The target was an HTH TetR-type domain-containing protein.

Target sequence: MPTPESEPARPHRLPAAEGVTGPVPGTGPGGAAQPVRALADRKRQPSGDEARGRAMRAAISAIAEKGTAAVRMSDIAARAGMSTGHILYHFGKKDRLLLEVLAWSEADLGARFQQAADEAASPAEKLALFVRYYLPRHQGDERYALWTQVLAQRHDDAGRHLLTALSDAWEERLEAILREGQALGRFAAVDPSEFVIRAVAMLNGLSGDVMFGRSRWQHASAHSFALSALERELRPGGRA

Starting nanobody, numbered sequentially along the chain: EVQLVESGGGLVQAGGSLRLSCVASGINIGLYFMAWYRQPPGNERDWVATIYLEIKVYADSVKGRFTVSRDNAKNTLYLQMNSLEPEDTATYYCWDNTREIWGQGTLVTVSS

All structures and outcomes here were computed, and none was confirmed by experiment.

The first mutant, Thr98→Tyr in the binder's CDR3, was predicted to be very harmful. The threonine had rested against target Phe91 and hydrogen-bonded to target Glu100. With tyrosine, no reliable binding pose emerged, suggesting that the site had no room for an aromatic ring. The starting design remained the baseline.

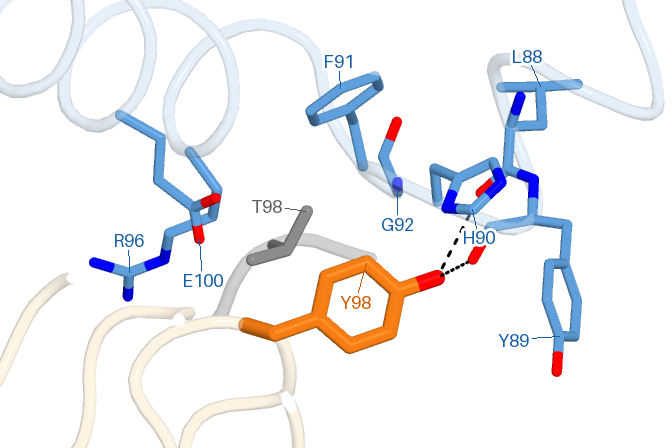
Thr98→Tyr, with the old side chain in gray, the new one in orange, and target residues including Phe91 and Glu100 in blue. These views use one predicted model apiece and draw its polar contacts as dashes; the text goes by what most predictions agree on, which may be fewer bonds.

Tyr52→Asp, in CDR2, was also predicted to be severely harmful. The tyrosine had lain against target Glu100 and Ala103 and hydrogen-bonded to that glutamate's backbone. The mutant could not be placed with confidence, plausibly because aspartate gave up the ring's packing and brought a negative charge near an acidic residue.

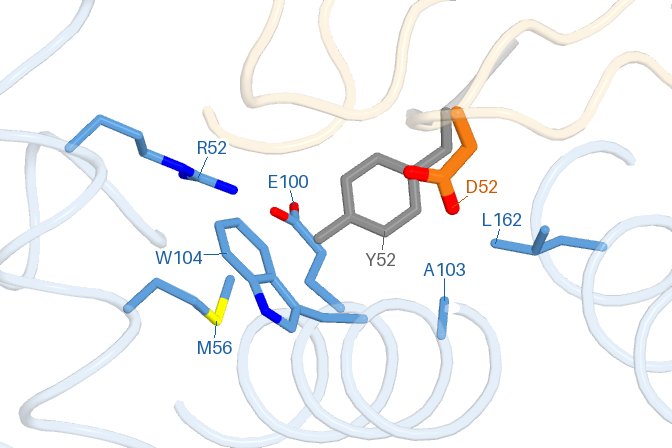
Tyr52→Asp laid onto the earlier design's pose, with target Glu100, Ala103 and Trp104.

The double swap Gly30→Asp/Thr98→Ser was predicted to be harmless but no improvement, and was not kept. In CDR1, Gly30 had made no lasting contact, and aspartate only grazed target Arg42. The pose shifted, although serine preserved threonine's contacts with target Phe91 and Glu100. This mutant alone could not separate the effects of the two swaps.

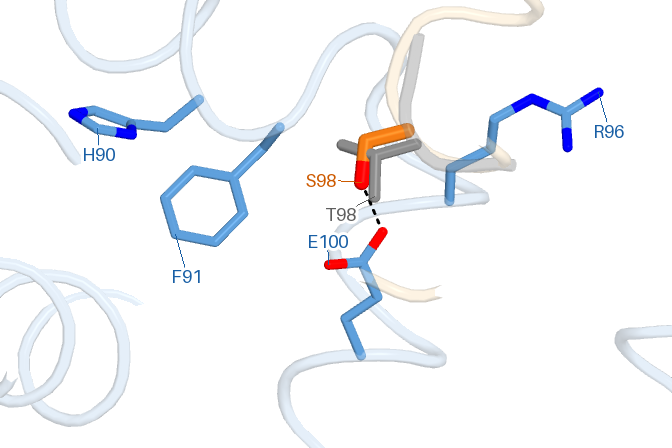
Thr98→Ser near target Phe91 and Glu100, with the old binder laid onto the new pose.

In CDR2, Ile55→Asn was predicted to be harmful. Both side chains touched target Leu162, so the partner was unchanged. The likely difference was chemical, since a polar amide is a poorer match for leucine than a branched hydrocarbon is.

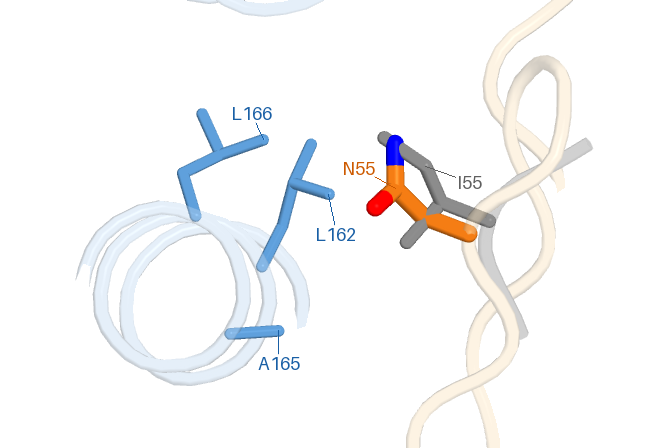
Ile55→Asn beside target Leu162, Ala165 and Leu166.

The CDR1 mutant Phe33→Tyr was predicted to be highly harmful. Phenylalanine had nestled among target Leu99, Glu100, Ala158, Gly159 and Leu162, and adding a hydroxyl left no trustworthy pose. Such an enclosed site probably lacked either the space or a hydrogen-bond partner for the extra group.

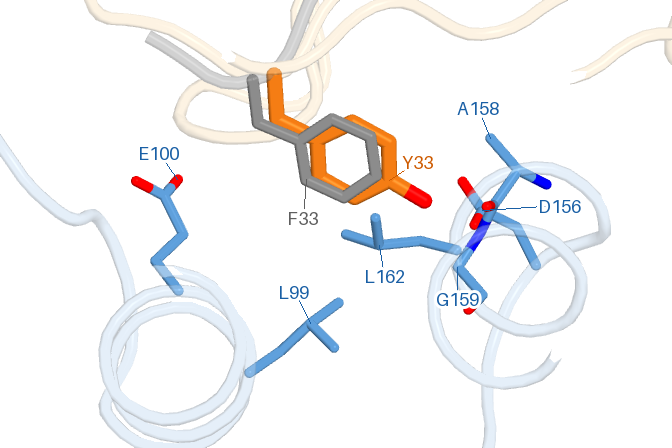
Phe33→Tyr among target Leu99, Glu100, Ala158, Gly159 and Leu162.

Leu53→Trp, in CDR2, was predicted to be harmful. Tryptophan met target Trp104 as leucine had, and binder Ile55 gained a contact with target Ala103. However, binder Tyr37 lost its packing against target Ala158, and binder Asn97 lost its backbone hydrogen bond to target Arg96. Accommodating the larger ring may have loosened these other parts of the interface.

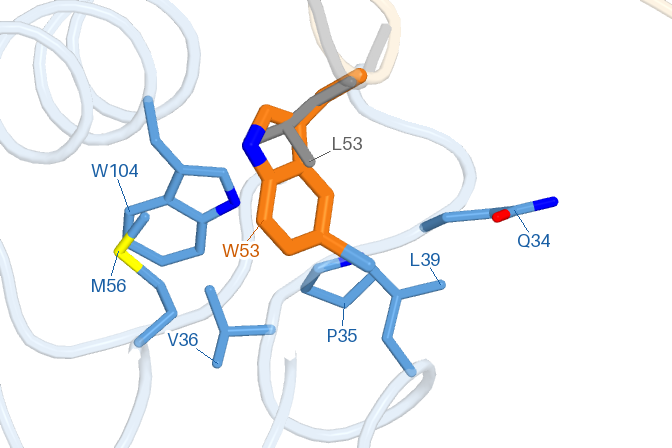
Leu53→Trp near target Met56 and Trp104, with the old binder laid onto the new pose.

The prediction for Ile55→Arg was harmful as well. Isoleucine had leaned on target Leu162, whereas the arginine mutant had no dependable pose. Together with the asparagine result, this suggested that position 55 preferred a nonpolar side chain.

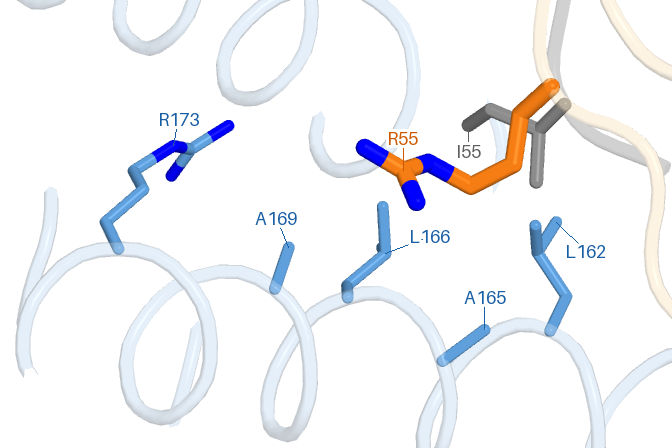
Ile55→Arg with target Leu162, Ala165, Leu166 and Arg173.

Tyr32→Phe/Leu53→Arg, spanning CDR1 and CDR2, was predicted to be harmless, about level with the baseline. Phenylalanine stayed against target Arg52 and reached target Asp49, but lacked the hydroxyl for tyrosine's hydrogen bond to target His90. Binder Leu31 also lost its backbone hydrogen bond to target Arg52. The new arginine kept leucine's packing against target Trp104, hydrogen-bonded to its backbone and formed a salt bridge with target Asp108. Gains and losses may have cancelled, and neither swap was carried forward.

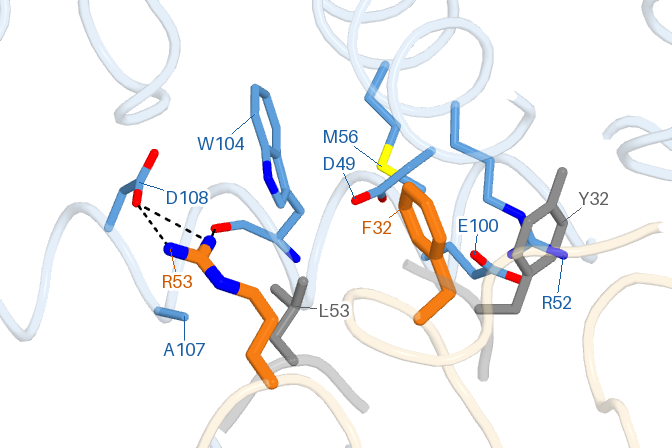
Tyr32→Phe/Leu53→Arg with target Asp49, Arg52, Trp104 and Asp108.

On its own, Thr98→Ser was predicted to be helpful, and this mutant became the baseline. Serine retained the contact with target Phe91 and the hydrogen bond to target Glu100, so the contacts offered no clear explanation. The pose did shift, and losing a methyl group may have let the loop settle better, consistent with tyrosine's failure here. In hindsight, Gly30→Asp had probably masked this benefit.

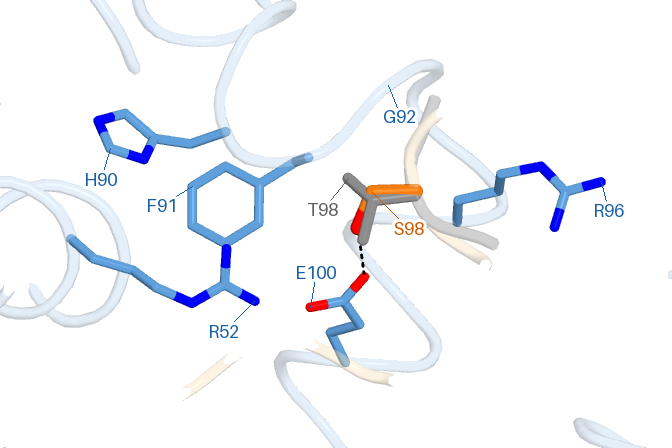
Thr98→Ser with target Arg52, His90, Phe91 and Glu100.

Against the new baseline, Leu53→Asn was predicted to be harmful. Asparagine scarcely reached target Trp104, and the binder moved. Its Asn97 gained a hydrogen bond to target Glu100, but its Leu31 and Arg99 lost their packing against target Trp104 and Tyr89, respectively. A short polar side chain apparently could not cover the indole as leucine, or arginine's long stem, could.

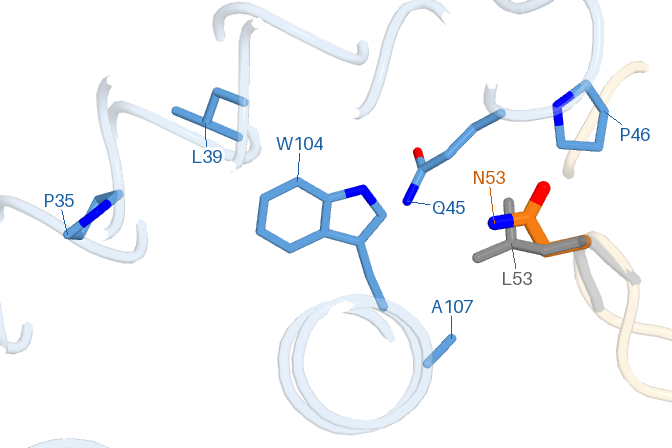
Leu53→Asn near target Trp104 and Ala107.

Asn28→Lys/Asn97→Asp, in CDR1 and CDR3, was predicted to be very harmful. Binder Asn28 had only brushed target Asp49, while binder Asn97 had hydrogen-bonded to target Arg96 through both backbone and side chain. The mutant gave no convincing pose. Repulsion between the new aspartate and target Glu100 was one possible cause, but neither swap was tested alone.

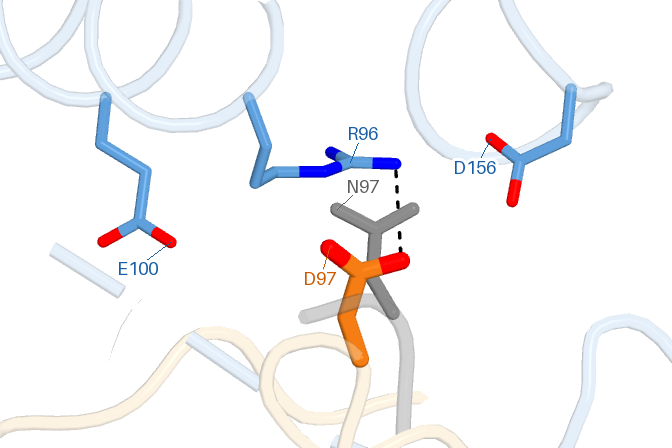
Asn97→Asp with target Arg96, Glu100 and Asp156.

The swap Tyr32→Arg was predicted to be helpful and joined Ser98 in the baseline. Local contacts did not explain this: the hydrogen bond to target His90 disappeared, and arginine lay against target Arg52 despite their like charges. The benefit may instead have come from a shifted pose, in which binder Trp95 met target Asp156 and Ala158, and binder Asn97 hydrogen-bonded to target Glu100.

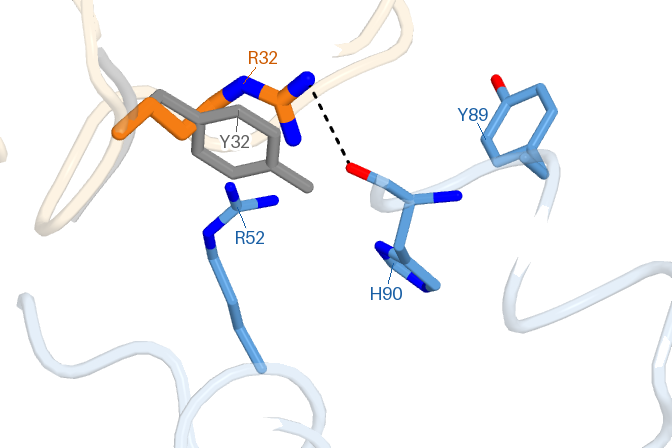
Tyr32→Arg beside target Arg52, Tyr89 and His90.

Gly26→Trp/Asn97→Tyr was predicted to be helpful, and both swaps were kept. In CDR1, tryptophan simply preserved glycine's backbone hydrogen bond to target Tyr89. Asn97 had hydrogen-bonded to target Arg96 and Glu100; tyrosine held that arginine through its own backbone and spread its ring over target Arg96, Leu99 and Glu100. Binder Leu31 gained a backbone hydrogen bond to target Arg52, while binder Phe33 lost touch with target Leu99. The tyrosine's broader packing was a plausible contributor, but the credit could not be divided between the swaps.

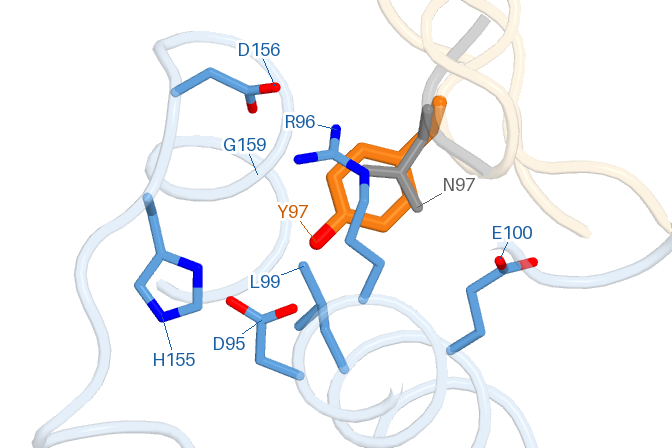
Asn97→Tyr with target Arg96, Leu99 and Glu100.

Arg32→Leu was predicted to be harmless, with no real gain, so the baseline kept arginine. Leucine still rested on target Arg52 and removed the like-charge pairing, but gave up a hydrogen bond that arginine by then made to the backbone of target His90. Binder Tyr52 moved its hydrogen bond from the backbone of target Glu100 to the side chain, and gained packing and a hydrogen bond with target Trp104. Binder Val57 lost contact with target Ala165. These changes seemed to balance.

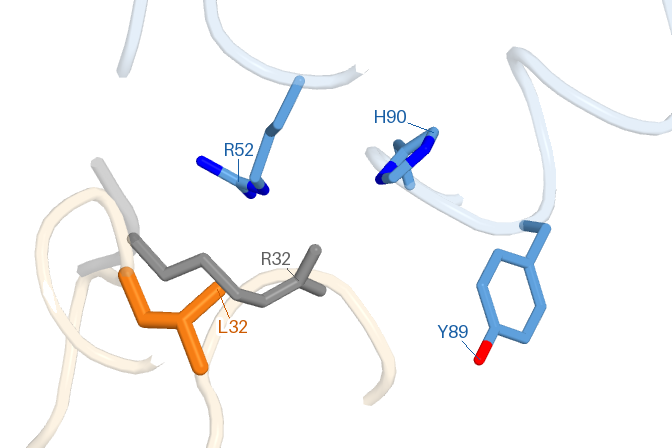
Arg32→Leu beside target Arg52, Tyr89 and His90.

The best design overall carried Gly26→Trp/Tyr32→Arg/Asn97→Tyr/Thr98→Ser. It was predicted to be far better than the starting nanobody, and its interface was modelled with confidence.

Final sequence: EVQLVESGGGLVQAGGSLRLSCVASWINIGLRFMAWYRQPPGNERDWVATIYLEIKVYADSVKGRFTVSRDNAKNTLYLQMNSLEPEDTATYYCWDYSREIWGQGTLVTVSS

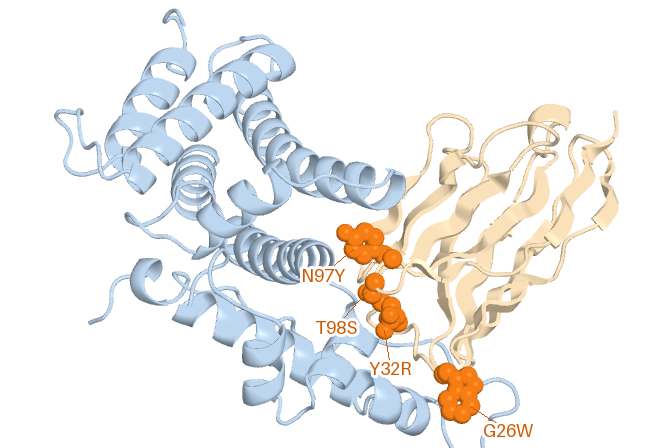
The whole final complex, with the target in pale blue, the binder in pale orange and the changed side chains as orange spheres.

Taken together, the predictions favored a binder with closely fitted aromatic and nonpolar side chains: Phe33 among target Glu100, Ala158, Gly159 and Leu162, Tyr52 against target Glu100 and Ala103, Leu53 on target Trp104, and Ile55 on target Leu162. In CDR3, they favored a small hydrogen-bonding serine at 98, beside target Phe91 and Glu100, and a tyrosine at 97, though that was tested only together with Trp26. Binder Glu100, never varied, supplied a salt bridge to target Arg96. Binder position 32 was more tolerant, with arginine and leucine serving about equally against target Arg52.

The predictions disfavored tyrosine at binder positions 33 and 98, aspartate at 52, a bulky tryptophan or short polar asparagine at 53, polar or charged replacements at 55, and the pairing of Lys28 with Asp97.